# Designing an antibody Fv against a tail assembly chaperone

Target, a tail assembly chaperone: MKEITKKIEYKGNEYKLVFNLNVMEEIQNKYGTVARWGEITDGGKKNEPNIKALRFGITCMINEGIEIDNDEKGTDIPLLTEKQVGRIISELGIEEVAEQMQSAVVDSTKSSEKNS

Starting Fv: VH: EVQLQESGPSLVKPSQTLSLTCSVTGDSRSSGALSWIRKFPGNKLEYMGYISYFGITNYHPSLKSRISITRDTSKNQHYLQLSSVTTEDTATYYCANSPLAYWGEGTLVTVSA VL: DIVLTQSPATLSVTPGDSVSLSCRASQSISNALHWYQQKSHESPRLLIKYANELESGIPSRFSGSGSGTDFTLSINSVETEDFGMYFCQQSLLFLYTFGGGTKLEIK

Here is the predicted structure of the unmutated complex.
């Protein structure tokens, strides 16, 4: 049906990857622009992904999903730290998590253009 | 320093598949992310798509049904396949490193009966 | 799909003139806008990245400005070697497109 939300599963928990204005703002505050962040997580000029930048973006996307669910359901599920996200990436594999992240970003933009 | 070179046939018949290779040298460890761009006879550029460091492809929507971008990281080569070509696919084809600071010399492909 | 509209399509000038080329995006792309020059029989050459960052080796007569949807490439005192095509390109989050180009030609 709708293919807007990507997610990852870790130890029985399901984490939605949300890419919206709040996430863009957090990334912008740390990396200057979302485009530059995308470049360095995707290999940039050196073609070697910046792991810290990748983890930060994934953390922002997971935590936005948690906050949205908490607001909608009246829950108080705690946000993840970057170190907790780092452990998730290490266990699931960096290539798999990066693929889900990039797909979520692209789908977020495509869904907006199609539905508008 | 990164050096890019396109290669492949200069003439392709309509309905066939266009196949091009981009060879990357100068920094062989960094051959992951690469874009394909073409220039039409009217001096118009089209970003065709790219393959990311992680092997994820993103294609121009108008080409999505006909395009395939793949790579062989052990050979530092990237490949473009465009199926069911027509004369409107006649163009100069370039590969370029992201964020498009390094470009190949380009190769002209003519689609003609 | 983000559309970039460049204007004018053709700009005829005399060497020494100062010119501005426009690129307008169909939605905000922040500063993820890059400018390229392409002369006959050459590959495109990156001039400006991220709206206003001059690429190494590019003459300082080139400059860029803008953000969001409206971007400008400026050439202060055009030289004979500057004639050719100019393209803008956006790189917002893995979704890259080119503008239609502006031809800078001698009057």
């Amino acid at each position: 049906m709708k293919e807007i939300t990507k997610k990852i599963e870790y130890k029985g928990n399901e984490y939605k990857l949300v890419f919206n204005l709040n996430v863009m703002e957090e990334i912008q505050n740390k990396y200057g622009t979302v485009a530059r962040w995308g470049e360095i997580t995707d290999g940039g000029k050196k073609n070697e992904p910046n792991i810290k930048a990748l983890r930060f973006g994934i953390t922002c996307m997971i935590n936005e999903g948690i906050e949205i669910d908490n607001d909608e359901k009246g829950t108080d599920i705690p946000l993840l730290t970057e170190k907790q996200v780092g452990r998730i990436i290490s266990e699931l594999g960096i290539e798999e998590v990066a693929e889900q992240m990039q797909s979520a970003v692209v789908d977020s933009t495509k869904s907006s253009e199609k539905n508008s | 320093e990164v050096q890019l070179q396109e290669s492949g046939p200069s003439l392709v018949k309509p309905s066939q598949t266009l196949s091009l290779t981009c060879s990357v040298t100068g920094d062989s460890r960094s051959s992951g992310a690469l874009s394909w761009i073409r220039k039409f006879p009217g001096n118009k550029l089209e970003y065709m798509g790219y393959i990311s460091y992680f092997g994820i492809t993103n294609y121009h929507p108008s080409l999505k049904s006909r395009i395939s971008i793949t790579r062989d990281t052990s050979k530092n080569q990237h490949y473009l396949q465009l199926s069911s070509v027509t004369t409107e696919d006649t163009a100069t084809y370039y590969c370029a490193n992201s964020p498009l600071a390094y470009w190949g010399e380009g190769t002209l492909v003519t689609v003609s009966a | 799909d983000i559309v970039l509209t460049q204007s004018p399509a053709t700009l005829s000038v005399t060497p020494g003139d100062s010119v501005s080329l426009s690129c307008r995006a169909s939605q905000s792309i922040s500063n993820a806008l890059h400018w390229y020059q392409q002369k006959s029989h050459e590959s495109p050459r990156l001039l400006i990245k991220y709206a206003n960052e001059l690429e190494s080796g590019i003459p300082s007569r080139f400059s860029g400005s803008g953000s969001g949807t409206d971007f400008t490439l400026s050439i202060n005192s055009v030289e004979t070697e500057d004639f050719g095509m100019y393209f803008c390109q956006q790189s917002l989050l893995f979704l890259y497109t080119f503008g239609g180009g502006t031809k800078l030609e001698i009057k």

The site spans two helical stretches of the target. One carries Arg36, Glu39 and Asp42 and leads into a loop containing Lys45, Asn47 and Pro49. The other presents Glu95, Glu99, Gln102, Val105 and Val106.

Antibody residues are marked VH or VL and numbered sequentially along each chain, while unmarked residues belong to the target. Each candidate is made from and compared with the template, the best design so far. All structures and binding outcomes here are computed, with no measured affinities behind them.

## The VH loops near Lys45 and Asn47

What happens on mutating VH Gly32 to Ile, where the glycine has no consistent contact with the target?

Prediction: Computed binding goes up, and this candidate becomes the template. The isoleucine only grazes Asn47, but VH Ser52 gains a hydrogen bond to Gln102, and VH Tyr53 gains packing and a backbone hydrogen bond with Asp42. Some packing by VH Ile56 and VL Phe94 is lost. Replacing a flexible glycine may help by settling the neighboring loops.

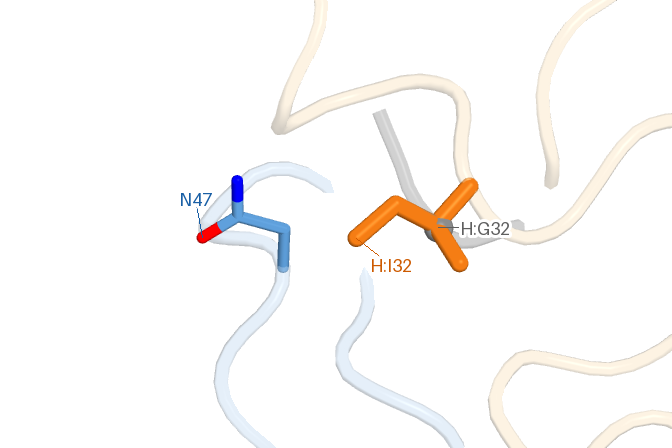
VH Gly32 to Ile beside Asn47, with the old residue gray, the new one orange and the target blue. Throughout, dashed lines are the polar contacts of just the one model drawn; the description keeps to bonds found in a majority of the models.

VH Ala101 rests against Lys45. How does Ala101 to Glu fare?

Prediction: Computed binding is about the same, so the template stays. The glutamate forms a salt bridge with Lys45, while VH Pro99 loses its packing there. The new charge pair may only repay that loss and the cost of shedding water.

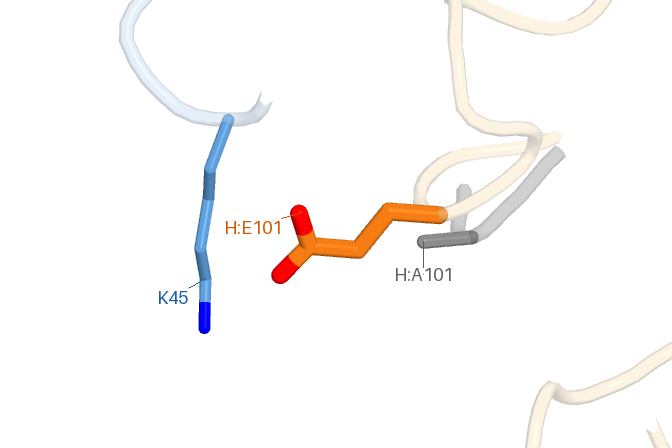
VH Ala101 to Glu beside target Lys45.

VH Arg29 lightly brushes Asn47. What does Arg29 to Met do?

Prediction: Predicted affinity hardly moves, and the mutation is not kept. Methionine makes the same marginal contact, suggesting that the positive charge contributes little. VH Ile32 gains packing against Asn47 as VH Tyr53 loses it.

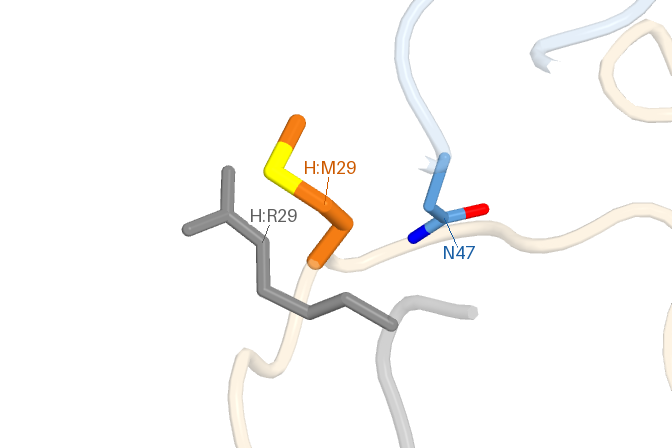
VH Arg29 to Met near target Asn47.

VH Pro99, in CDR-H3, lies against Glu39 and Lys45. What follows from Pro99 to Phe?

Prediction: The result is a predicted loss, and proline stays. The candidate has no reliable modelled placement, so its contacts cannot be read. The aromatic ring may be too bulky, or the loop may need proline's backbone constraint.

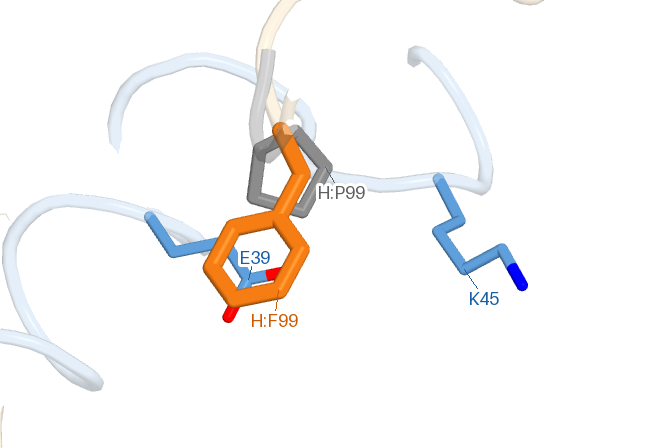
VH Pro99 to Phe with target Glu39 and Lys45.

## The VL loops facing Ala35 and Arg36

VL Glu53, in CDR-L2, forms a salt bridge with Arg36. What is the effect of Glu53 to Lys?

Prediction: Computed binding goes down, and the template is retained. No dependable complex emerges. The likely cause is that lysine removes the salt bridge and sets a positive charge beside the arginine.

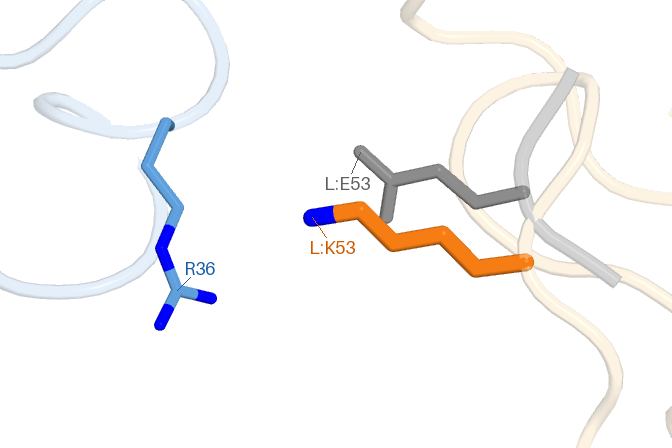
VL Glu53 to Lys opposite target Arg36.

VL Ser91, in CDR-L3, just reaches Ala35. How does Ser91 to Asp compare?

Prediction: Predicted affinity decreases sharply, so serine stays. The binding geometry becomes uncertain. Aspartate may be costly here because a partly buried charge gets no compensation from an alanine.

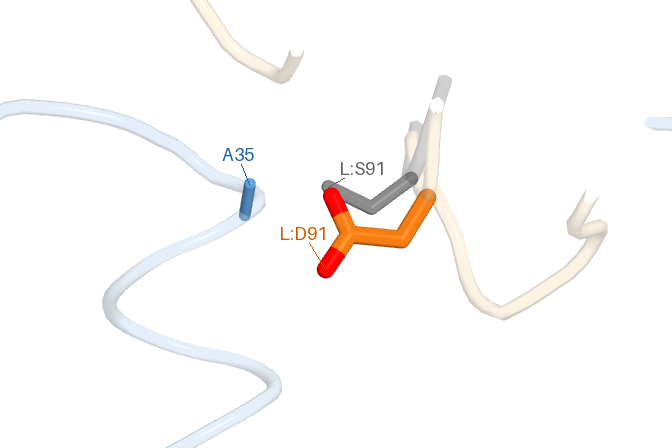
VL Ser91 to Asp near target Ala35.

## The VH loops across the target's loop and helices

VH Arg29 grazes Asn47, VH Ala33 grazes Asp42, and VH Ile56 leans on Glu99. What happens when Arg29 to Ile, Ala33 to Ser and Ile56 to Leu are combined?

Prediction: Together they give a large predicted loss, and none is carried forward. The Fv cannot be placed with confidence, and the loss cannot be assigned to any one mutation.

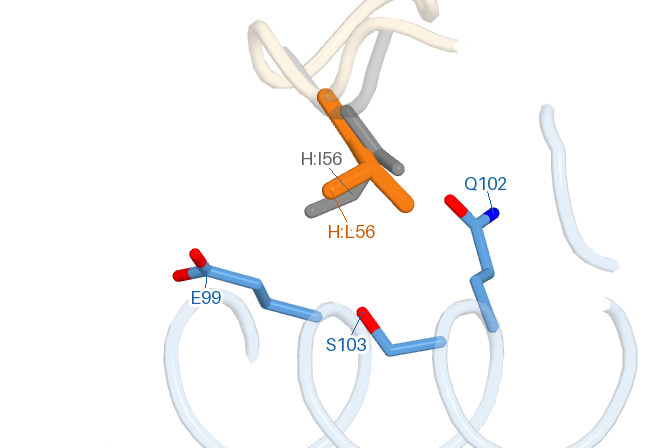
VH Ile56 to Leu, with the candidate laid onto the template's pose, near target Glu99, Gln102 and Ser103.

VH Arg29 still sits at the fringe of Asn47. What about Arg29 to Asn?

Prediction: This mutation is computed to be favorable and enters the template. The asparagine also barely reaches Asn47, while VH Ile32 now packs against that residue and VH Ile56 against Ser103. The contacts do not clearly explain the gain, since methionine also brought the VH Ile32 contact. Asparagine may suit the shape of CDR-H1 better.

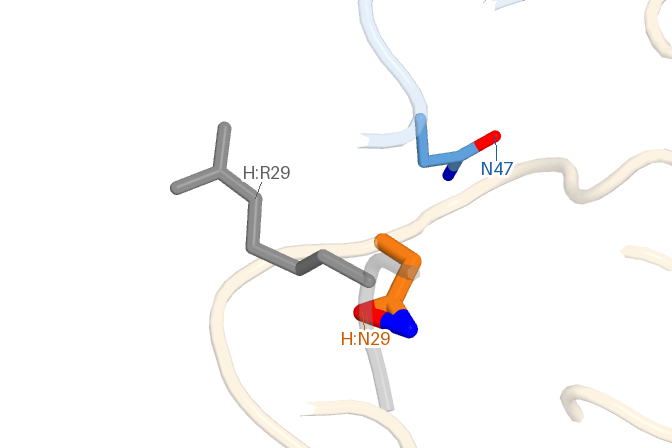
VH Arg29 to Asn near target Asn47.

VH Ser98 makes glancing contact with Gly44 and Lys45. What comes of Ser98 to Gly?

Prediction: Predicted affinity increases, and the candidate becomes the template. Glycine has no lasting target contact, so the benefit appears indirect. It may let CDR-H3 adopt a less strained backbone next to VH Pro99.

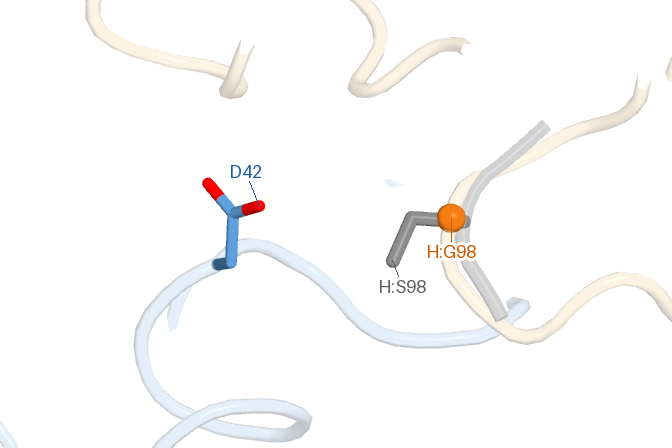
VH Ser98 to Gly with target Asp42.

VH Ile56, in CDR-H2, sits against Glu99. How does Ile56 to Val turn out?

Prediction: Computed binding goes down steeply, and isoleucine stays. Valine touches Ala98, Glu99 and Gln102, but the Fv shifts on the target. VH Tyr50 gains hydrogen bonds to Asp42 and Gln102, while those from VH Tyr53 and VH Ser52 disappear, as does VH Ile32's packing against Asn47. Isoleucine's extra carbon may hold the Fv in a better overall position.

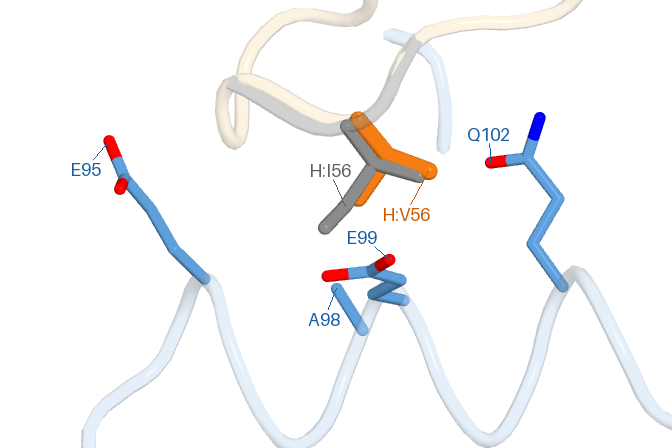
VH Ile56 to Val, with the template laid onto the new pose, near target Glu95, Ala98, Glu99 and Gln102.

## The Val105 and Val106 patch and the interface edges

VH Asn58 skims Val106, VL Ser30 skims Thr33, and VL Phe94 rests on Val105. What is the joint effect of VH Asn58 to Ile, VL Ser30 to Gln and VL Phe94 to Tyr?

Prediction: The set brings a predicted gain, and all three join the template. VH Ile58 packs against Val106, VL Gln30 hydrogen-bonds to Gln28, and VL Tyr94 keeps the Val105 contact. VH Tyr50 also gains a hydrogen bond to Asp42, while VH Pro99 loses its packing with Lys45. A better hydrophobic match and a longer polar reach are both plausible contributors, but neither is tested alone.

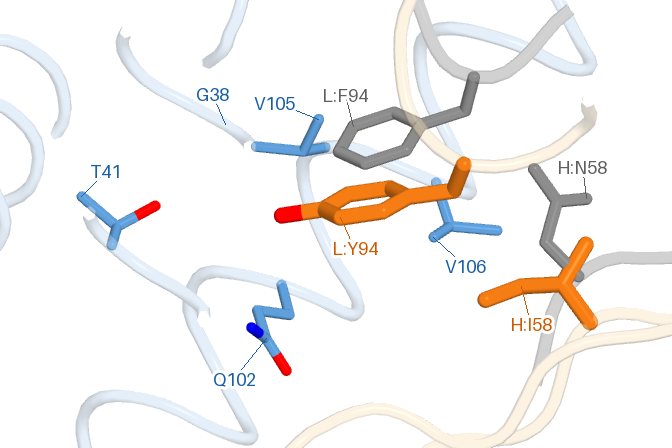
VL Phe94 to Tyr and VH Asn58 to Ile with target Gly38, Thr41, Gln102, Val105 and Val106.

VH Ile32 now lies against Asn47. What does Ile32 to Val do?

Prediction: Computed binding holds level, and the template keeps isoleucine. Valine preserves the Asn47 contact, so a smaller beta-branched side chain seems sufficient here.

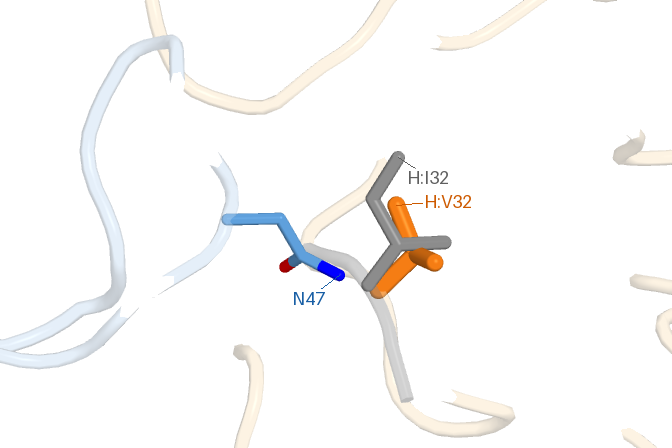
VH Ile32 to Val beside target Asn47.

## CDR-H2 between the helices

VH Phe54 nestles among Pro49, Leu54, Glu95, Ala98, Glu99 and Gln102 of the target. What follows from Phe54 to Glu?

Prediction: The mutation is computed to be strongly unfavorable and is dropped. No trustworthy pose is found. Glutamate probably fails to replace the ring's nonpolar packing, and it would bring negative charge close to Glu95 and Glu99.

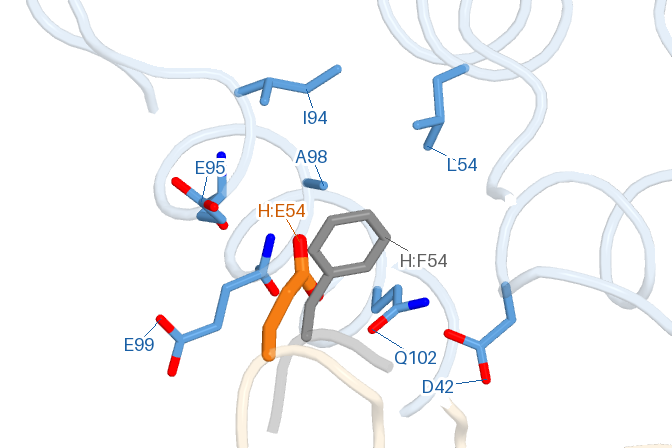
VH Phe54 to Glu, with the candidate laid onto the template's pose, among target Asp42, Leu54, Ile94, Glu95, Ala98, Glu99 and Gln102.

VH Ser52 hydrogen-bonds to Gln102. How does Ser52 to Tyr fare?

Prediction: There is a large predicted loss, and serine stays. The modelled complex is too uncertain to interpret. Tyrosine also has a hydroxyl, but its ring likely crowds the site and carries that group too far to keep the bond.

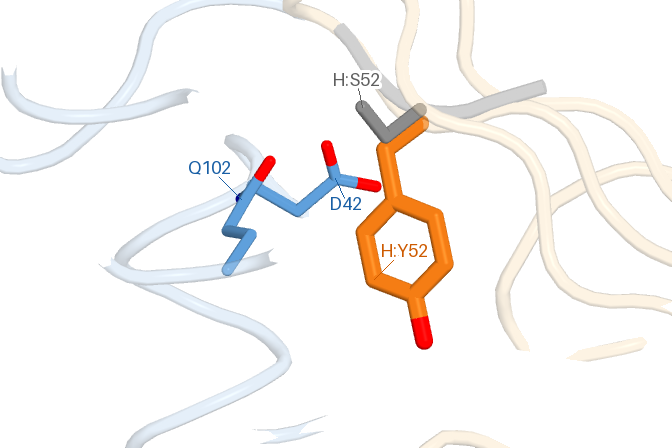
VH Ser52 to Tyr with target Asp42 and Gln102.

## CDR-H3 beside Glu39

In the current template, VH Pro99 contacts Glu39 and Gly44. What happens with Pro99 to Glu?

Prediction: Predicted affinity decreases, so proline is retained. The glutamate packs against Glu39 and Lys45 and hydrogen-bonds to the Lys45 backbone, but its charge lies close to that of Glu39. VH Asp27 also loses its hydrogen bond to Asn47, and VH Ala101 its packing with Lys45, although other contacts form. Repulsion may contribute, but the loss with phenylalanine as well suggests that proline's compact, rigid shape matters.

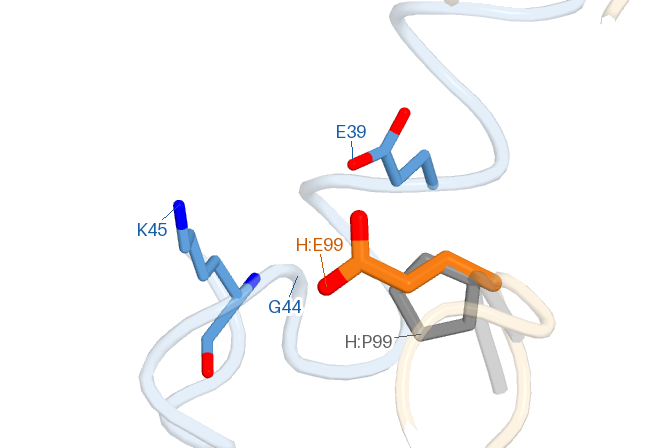
VH Pro99 to Glu with target Glu39, Gly44 and Lys45.

## CDR-L1 and CDR-H1

VL Gln27 has no persistent contact with the target. What is the effect of Gln27 to Asp?

Prediction: Computed binding is essentially unchanged, and the template stands. Aspartate finds no steady partner either, probably remaining exposed to solvent.

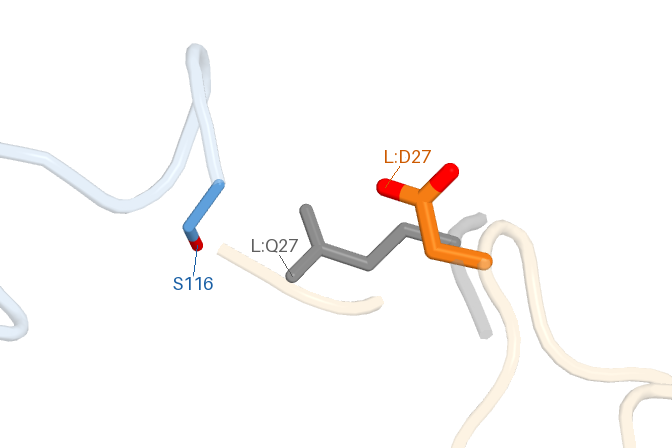
VL Gln27 to Asp with target Ser116.

VH Ser31 makes a backbone hydrogen bond with Asn47. How does Ser31 to Gly compare?

Prediction: Predicted affinity stays about the same, and glycine is not adopted. The hydrogen bond gives way to a faint contact with Asn47, suggesting that this bond adds little.

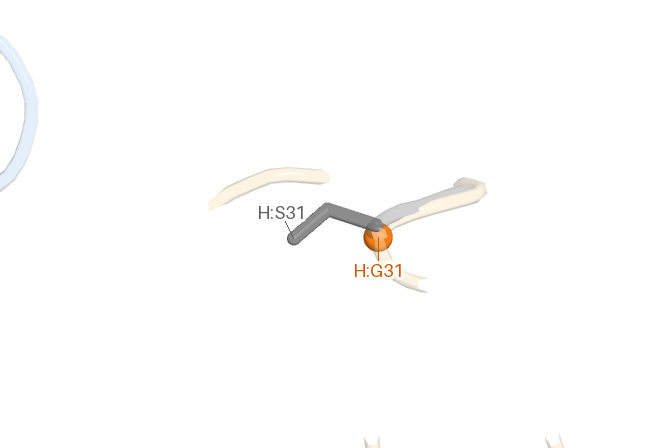
VH Ser31 to Gly, with no target residue close enough to be drawn.

Starting from that same backbone bond to Asn47, what does VH Ser31 to Ala do?

Prediction: There is no clear predicted gain or loss, so serine remains. Alanine keeps the backbone bond. Taken with the glycine result, this suggests that the serine hydroxyl is dispensable.

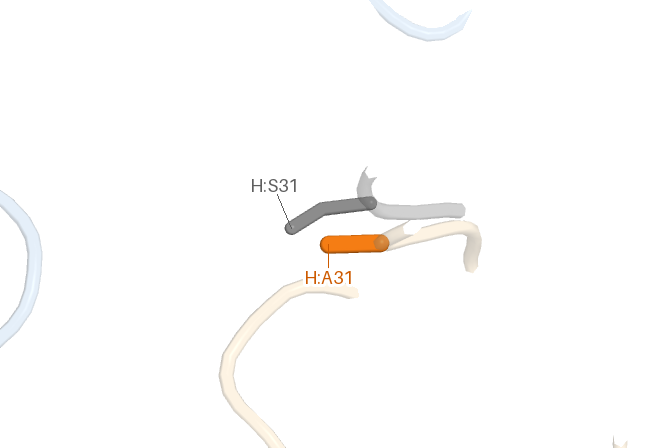
VH Ser31 to Ala, with no target residue near enough to show.

## The whole interface

The best design carries VH Arg29 to Asn, Gly32 to Ile, Asn58 to Ile and Ser98 to Gly, together with VL Ser30 to Gln and Phe94 to Tyr. It shows a large predicted gain over the starting Fv, and its interface is modelled with confidence.

Final Fv: VH: EVQLQESGPSLVKPSQTLSLTCSVTGDSNSSIALSWIRKFPGNKLEYMGYISYFGITIYHPSLKSRISITRDTSKNQHYLQLSSVTTEDTATYYCANGPLAYWGEGTLVTVSA VL: DIVLTQSPATLSVTPGDSVSLSCRASQSIQNALHWYQQKSHESPRLLIKYANELESGIPSRFSGSGSGTDFTLSINSVETEDFGMYFCQQSLLYLYTFGGGTKLEIK

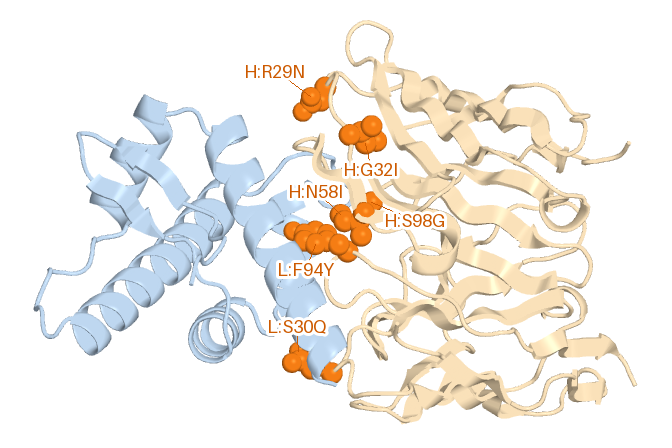
The final complex, with the target pale blue, the Fv pale orange and the side chains that differ from the start as orange spheres.

The predictions favor a closely fitted CDR-H2. That means an aromatic ring at VH 54 against Pro49, Leu54 and Ala98, a small hydrogen-bonding residue at VH 52 for Gln102, and isoleucine at VH 56 against Glu99. VH Tyr50 and VH Tyr53 engage Asp42. Beside the target's Arg36 and Glu39, the favored residues are an acid at VL 53 and proline at VH 99, with VL Tyr50 also bonding to Glu39.

The best design covers the target's nonpolar spots with VH Ile58 on Val106, VL Tyr94 on Val105 and VL Leu93 on Phe19 and Val34, though the mutations at VH 58, VL 94 and VL 30 are supported only as a set. Positions with little direct contact also count: the predictions prefer asparagine at VH 29, isoleucine or valine at VH 32, and glycine at VH 98. VH 31, VH 101 and VL 27 tolerate the substitutions tried without benefiting from them.

The predictions argue against bulk at VH 52 or VH 99, shortening VH 56 to valine, a positive charge at VL 53, and acidic side chains at VH 54, VH 99 or VL 91.